The site on the polymerase beta nucleotidyltransferase domain-containing protein posed a mixed chemical problem. Its helices and strands presented a patch of aliphatic and aromatic side chains, bordered by charged residues and by loops with exposed backbone. A binder had to cover the nonpolar surface without leaving buried polar groups unpaired.

Target sequence: MSEQIYSLDEIFAAVLPLLKKYHAERAILFGSYARQEADAASDIDLLVVGGKDFDLTDVLCIAEELHCALGKPVDVYELREINPQSALYDAILAEGVQIA

Starting antibody Fv: VH: EVQLVESGGGLVQPGGSLRLSCAASGFDILYYEMNWVRQAPGKGLEWVGEIEFLFLDSTTHYAESVKGRFTISRDDSKNSLYLQMNSLKTEDTAVYYCARLNEEYSGGNLPKLGLDPWGQGTTVTVSS VL: DIVMTQTPLSLSVTPGQPASISCKSSQSLLDANGINYLNWVLQKPGQSPQRLIYEASNRDSGVPDRFSGSGSGTDFTLKISRVEAEDVGVYYCMQDYDLITFGQGTKLEIK

Backbone model:
């Protein structure tokens, strides 16, 4: 596992090519990285807004490619997979930062 | 339990302005795309416009017939959606509904796709 | 804009007989995941519209099983196997693939 604490710009640079590759519209960072509280053990939490051209099964491909690129786990969610009444959705809305 | 209630309709002269309100209960409008739909007397349903959830910068889209004249907004503190209507024309006479768009991915216990719920409607009459 | 065309625009049906409504879209409503963004909406006399069918074929909660939706892409059908008096109203197809547009509506009446 990478012990690096990535900047938002570094995460953006890794994410942008994947949005184009998989036809996704936007990416939102949340969790400790979005709160600027990340440490070396922190995972990266990412929401993808896919749109109509996005195959939802590609969420796993994006997560794996980011894990390889950044050397640490990236939890990737797609907006339509999240219950709007969930604590996860509340967290994203409260602290999410659009990076792409 | 989930409910939408429109208000603010009335009689207005051509060229006038009117502001419609839609109060939501049982859910938070900030988590959903919200829409205005209207129905002229004796006619079918016509989409008016949408506002995306807050997280996407509250982007709005409008039907060509109202673009530039109507503005959709919302107020987090009142859990309410608004339609500001300017430069009203007689063809804007209609019952105006607000409705929640659901975007659940299939397979969950979440609200299903499509417009649900709908409000009861508020009547706007544009007449000289 | 995606144009939604319904046929027929009016139906007069004897109770107990079947009814069928066609809806055609000017472009495909099928997304990359196999979901059709086609809905059927019912407006009963004096009431607000209400969701009837979503994703082309799924009945909303409380909708009787005599209602069925079918089709994919650009051609969709709503069927009522046996019309009852409570089924009167105007039926709209609606797309939510790109913005929202409605068909012209089909008025169902009892003969």

HC and LC denote the binder's heavy and light chains, each numbered sequentially. All structures and binding outcomes described here were computed rather than measured. Each design was made from, and compared with, the best one so far, called the baseline.

## Design 1: HC L110→S

Carrying HC L110→S, the binder was predicted to bind about as strongly as the baseline, which was retained. The CDR-H3 leucine had rested against target N83 and P84, whereas serine made no lasting contact, and HC Y31 also lost touch with target P84. This packing apparently contributed little.

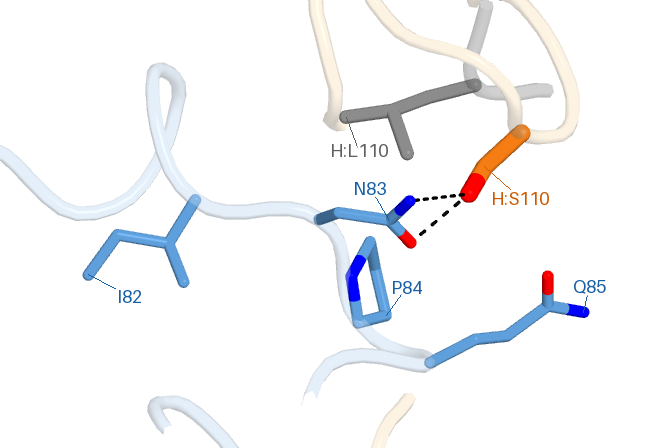
HC L110→S beside target I82, N83, P84 and Q85, with the old side chain in gray, the new one in orange and target residues in blue. Only one of the repeated predictions is pictured each time, with dashes for its possible hydrogen bonds; the text counts only contacts that most of the models share.

## Design 2: HC Y32→M

HC Y32→M was predicted to reduce affinity sharply and was dropped. The CDR-H1 tyrosine had lain against target P84, but with methionine the complex could not be modelled reliably. A flexible chain may have been a poor substitute for a rigid ring.

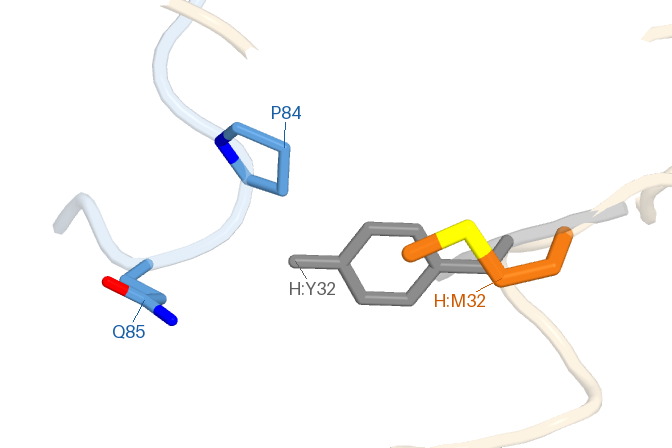
HC Y32→M near target P84 and Q85.

## Design 3: HC Y31→K

The predicted consequence of HC Y31→K was a gain in binding, and this design became the baseline. Like tyrosine, the CDR-H1 lysine contacted target P84 and Y89 and hydrogen-bonded to the latter through its backbone. It gave up target L93, but replaced a hydrogen bond to target D90 with a salt bridge and bonded to the backbone of target P84. HC S106 also gained a bond to the backbone of target R80. Lysine probably suited this border because its methylene groups could pack while its charged tip reached polar partners.

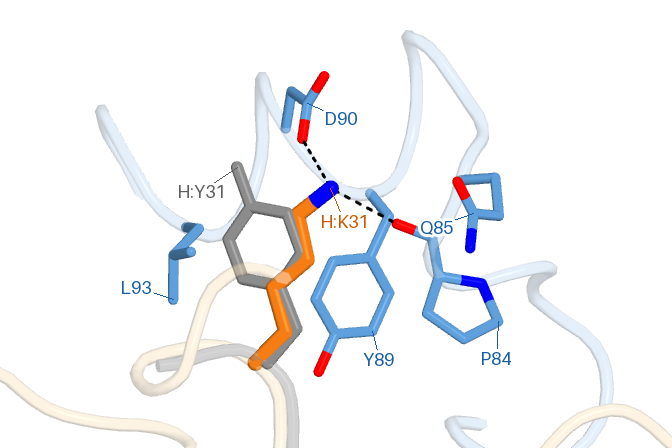
HC Y31→K among target P84, Q85, Y89, D90 and L93.

## Design 4: LC Y97→E

With LC Y97→E, the modelled interaction was weaker than the baseline's, and the mutation was rejected. The CDR-L3 glutamate still touched target K52, but the backbone hydrogen bonds to that lysine from this position and from LC A32 disappeared. Several HC contacts also shifted. The ring may have helped hold the LC loops around the lysine.

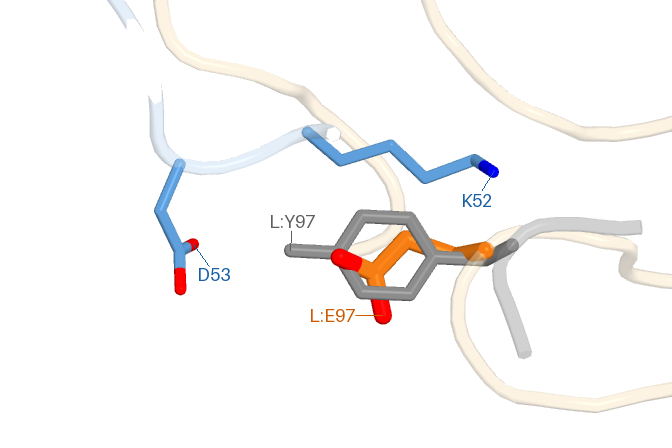
LC Y97→E beside target K52 and D53.

## Design 5: LC D31→R + LC N33→D

LC D31→R + LC N33→D was computed to be a strongly affinity-reducing change and was discarded. In CDR-L1, D31 had contacted target K52, while N33 had hydrogen-bonded to the backbone of target F54 and L56. No dependable binding mode emerged for the variant. Charge repulsion by arginine and loss of the amide donor were both plausible causes, but could not be separated.

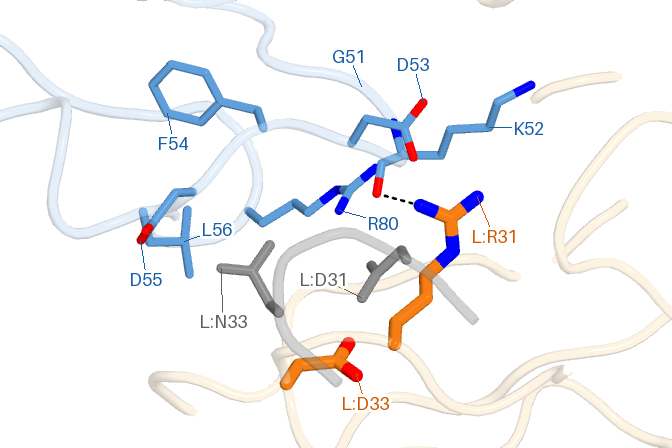
LC D31→R + LC N33→D with target G51 through L56 and R80.

## Design 6: HC E103→D

HC E103→D made no appreciable difference to predicted binding and was not kept. The CDR-H3 glutamate had only grazed target R80, and the shorter aspartate had no stable partner, consistent with a peripheral position. Nearby, HC E104 shifted from target P84 to R80, and HC S106 lost a hydrogen bond.

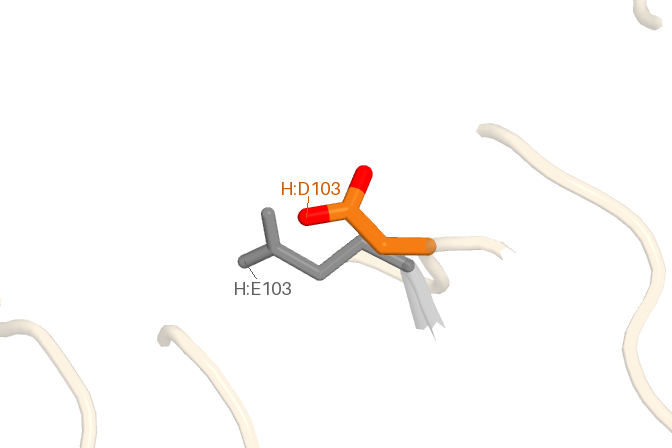
HC E103→D, with no target residue close enough to be drawn.

## Design 7: LC D31→Q

Carrying LC D31→Q, the binder was expected to bind far more weakly, so the baseline stood. Aspartate had sat against target K52, and the glutamine variant could not be placed with confidence. A short, acidic side chain seemed to matter near target K52 and R80, the latter having been its salt-bridge partner in the starting design.

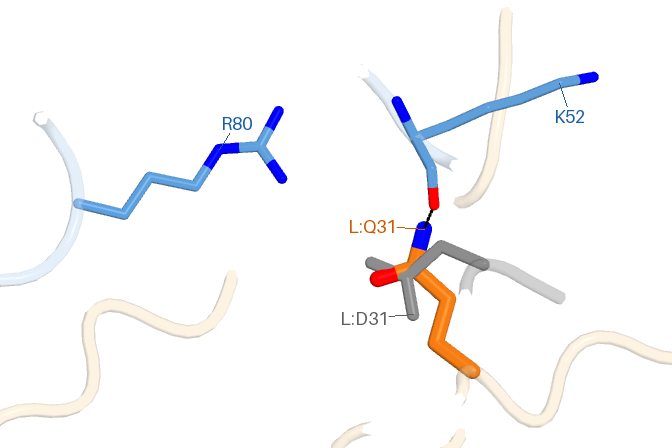
LC D31→Q near target K52 and R80.

## Design 8: HC S106→W

In the modelled complex, HC S106→W was an affinity-neutral change and was not adopted. The CDR-H3 tryptophan kept the main-chain hydrogen bond with target R80 and traded serine's side-chain bond for packing against target L56 and R80. HC E104 gained a salt bridge to target R80, while it and HC K31 stopped packing against target P84. These gains and losses may have cancelled.

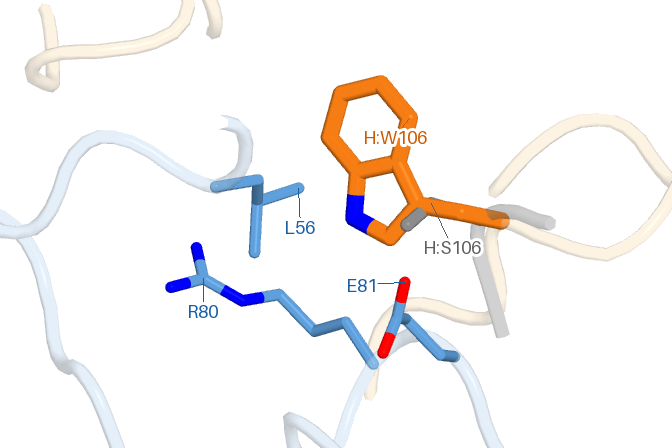
HC S106→W beside target L56, R80 and E81.

## Design 9: HC F53→P

HC F53→P brought a gain in predicted binding and entered the baseline. The CDR-H2 phenylalanine had contacted target L79, whereas proline only brushed target Y89, and HC S106 lost a hydrogen bond to target R80. The contacts did not explain the gain, though proline may have stabilized a useful loop shape.

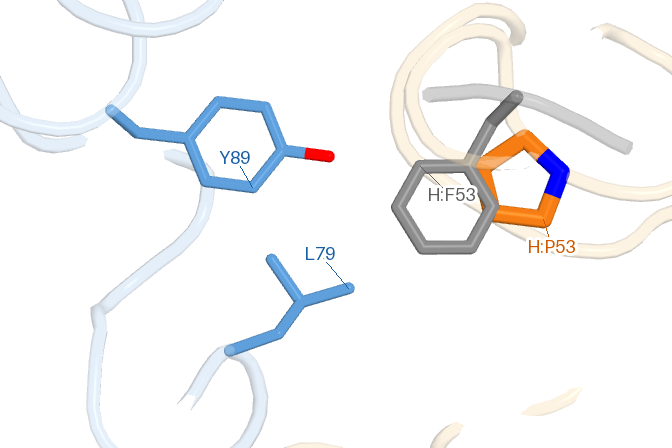
HC F53→P with target L79 and Y89.

## Design 10: LC N33→H

With LC N33→H, the computed interaction was far weaker than the baseline's, and the mutation was dropped. Asparagine had bonded to the backbone of target F54 and L56, and histidine yielded no reliable complex. The bulkier ring probably could not reproduce the amide's hydrogen-bond geometry.

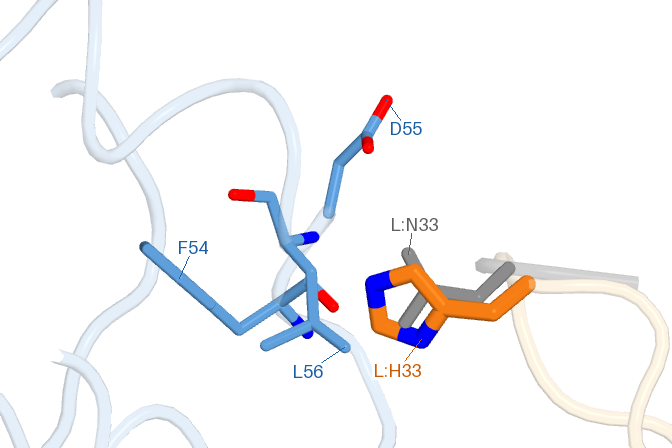
LC N33→H beside target F54, D55 and L56.

## Design 11: HC Y32→F

HC Y32→F was predicted to be roughly neutral for affinity and was not carried forward. Phenylalanine lost steady contact with target P84, as did HC E104, and HC Y105 lost its packing against target L56 and its main-chain bond with target R80. Set beside the methionine result, this suggested that the ring mattered more than the hydroxyl, perhaps as support for the binder's own loops.

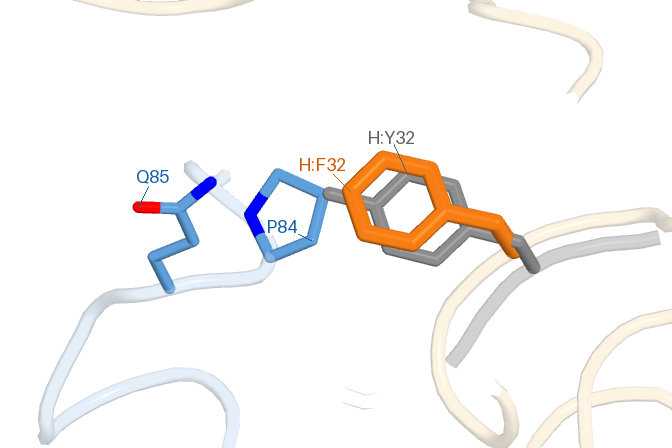
HC Y32→F near target P84 and Q85.

## Design 12: LC Y97→D

The computed consequence of LC Y97→D was a loss of binding, leaving the baseline unchanged. Aspartate formed a salt bridge with target K52, and LC S28 gained a bond to the same lysine. As with glutamate, however, the position's own backbone hydrogen bond vanished, and CDR-H3 contacts rearranged. Charge pairing apparently did not compensate for removing the ring.

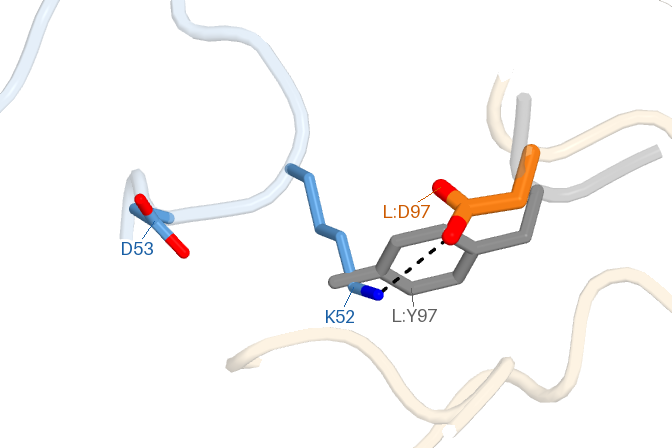
LC Y97→D beside target K52 and D53.

## Design 13: HC Y105→L + LC D31→G

Carrying HC Y105→L + LC D31→G, the binder had a far weaker predicted interaction, and neither mutation was kept. HC Y105 in CDR-H3 had lain against target L56 and R80 and shared a main-chain bond with the latter, while LC D31 had contacted target K52. The variant's placement was too uncertain to assign contacts. The result fitted the other replacements of LC D31, but leucine could also have contributed.

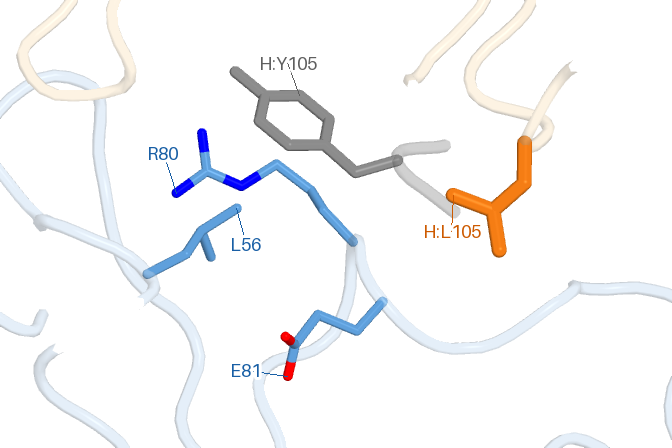
HC Y105→L near target L56, R80 and E81, with the variant laid onto the earlier design's pose.

## Design 14: HC F55→L + LC Y37→W

HC F55→L + LC Y37→W was predicted to be a strongly affinity-enhancing change, and both mutations joined the baseline. The CDR-H2 leucine kept phenylalanine's contacts with target I28, Y89, I92 and L93 but no longer reached target L47 or L79. In CDR-L1, tryptophan lay against target K52 as tyrosine had. Elsewhere, the LC D96 backbone bonded to target K52, and HC L110 regained target N83. An easier fit in the hydrophobic patch or broader cover for the lysine could have helped, but neither mutation was tested alone.

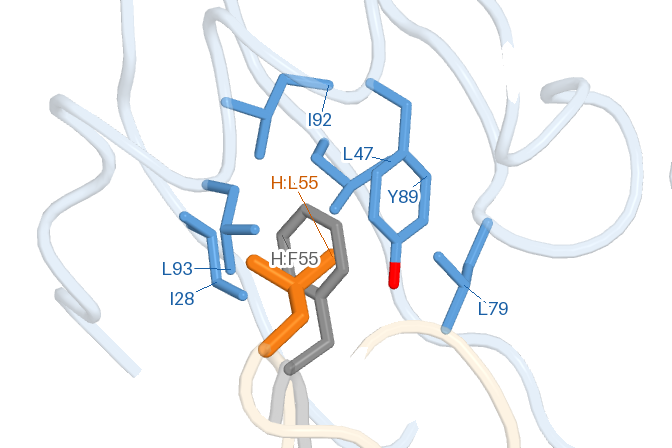
HC F55→L among target I28, L47, L79, Y89, I92 and L93.

## Design 15: HC K31→F + HC E104→S

HC K31→F + HC E104→S caused a large loss in modelled binding and was rejected. Phenylalanine touched target P84, Y89 and L93 but lacked lysine's hydrogen bonds and its salt bridge to target D90. The CDR-H3 serine kept contact with target P84 and added bonds to the backbone of target R80 and I82. Losing the lysine may have outweighed these and other new contacts, although the pair left the cause unresolved.

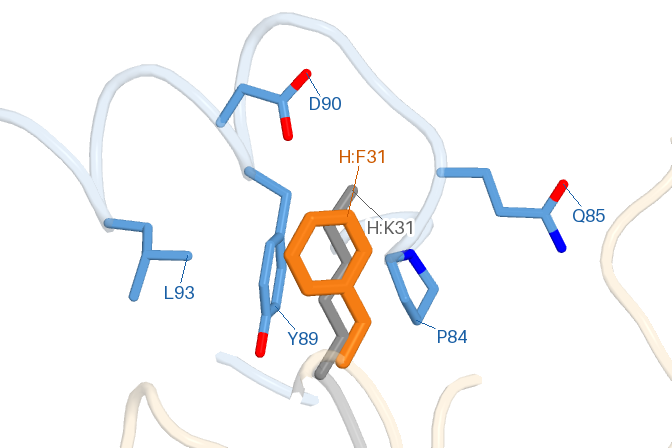
HC K31→F among target P84, Q85, Y89, D90 and L93.

## Design 16: LC Y97→F

With LC Y97→F, the predicted interaction roughly matched the baseline's, and tyrosine was retained. Unlike the two acids, phenylalanine preserved both the packing and the backbone hydrogen bond to target K52, although LC D96 lost its bond to that residue. The hydroxyl therefore appeared dispensable.

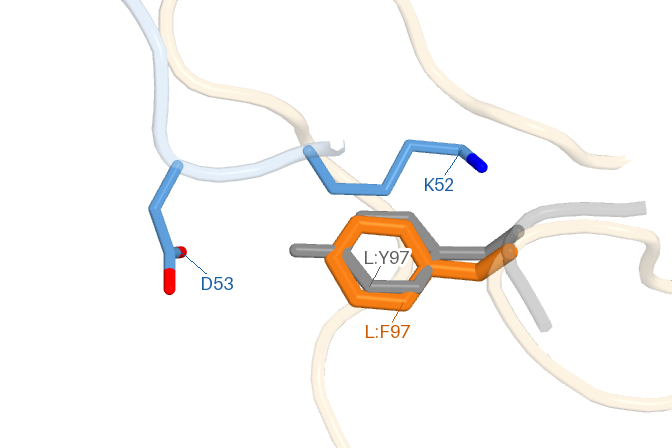
LC Y97→F beside target K52 and D53.

## Design 17: HC K31→M

HC K31→M was computed to reduce affinity greatly and was discarded. Methionine contacted target Y89 and L93 but made neither the salt bridge to target D90 nor the hydrogen bonds to target P84 and Y89. Because it resembles lysine in shape and flexibility, the result pointed to the charged amino group as the important feature.

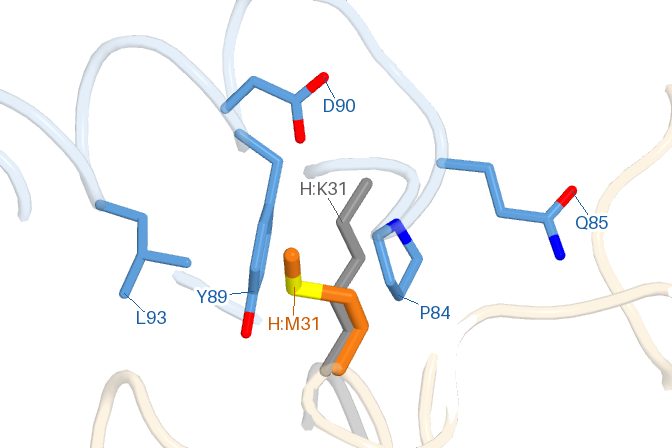
HC K31→M among target P84, Q85, Y89, D90 and L93.

## The best design and the target's preferences

Design 14 ranked highest, with predicted binding far better than that of the starting Fv. It carried HC Y31→K + HC F53→P + HC F55→L + LC Y37→W.

Final sequence: VH: EVQLVESGGGLVQPGGSLRLSCAASGFDILKYEMNWVRQAPGKGLEWVGEIEPLLLDSTTHYAESVKGRFTISRDDSKNSLYLQMNSLKTEDTAVYYCARLNEEYSGGNLPKLGLDPWGQGTTVTVSS VL: DIVMTQTPLSLSVTPGQPASISCKSSQSLLDANGINWLNWVLQKPGQSPQRLIYEASNRDSGVPDRFSGSGSGTDFTLKISRVEAEDVGVYYCMQDYDLITFGQGTKLEIK

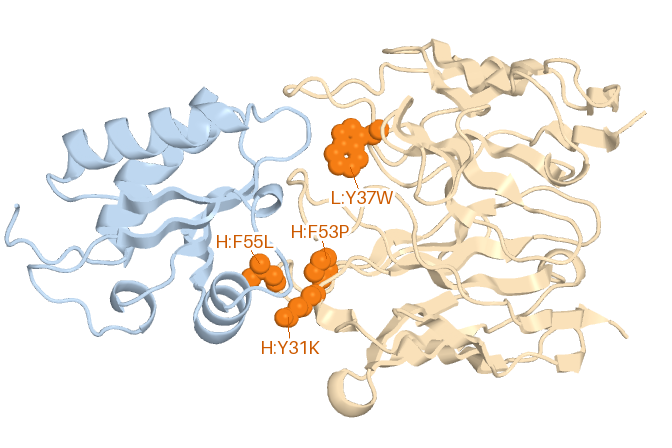
The whole final complex, with the target in pale blue, the binder in pale orange and the side chains that differ from the start as orange spheres.

On the HC, the predictions favored lysine at position 31, where it paired with target D90 and the backbone of target P84, an aromatic ring at 32 and proline at 53. HC L54, L55 and L56 covered the hydrophobic patch, with HC D57 pairing with target R26 and HC Y105 lying against target L56 and R80. On the LC, they favored surrounding target K52 with aspartate at 31 and aromatic rings at 37 and 97, and keeping asparagine at 33 to bond with the target backbone. HC L55 and LC W37 were supported only as a pair.

The predictions disfavored nonpolar residues at HC 31, methionine at HC 32, acids at LC 97 and every tested replacement of LC D31 or N33. The mutations at HC 103, 106 and 110 made little difference. Added contacts or a new salt bridge did not by themselves raise predicted affinity, which was highest when aliphatic cover of the patch was combined with intact backbone hydrogen bonds and matched charges at its edge.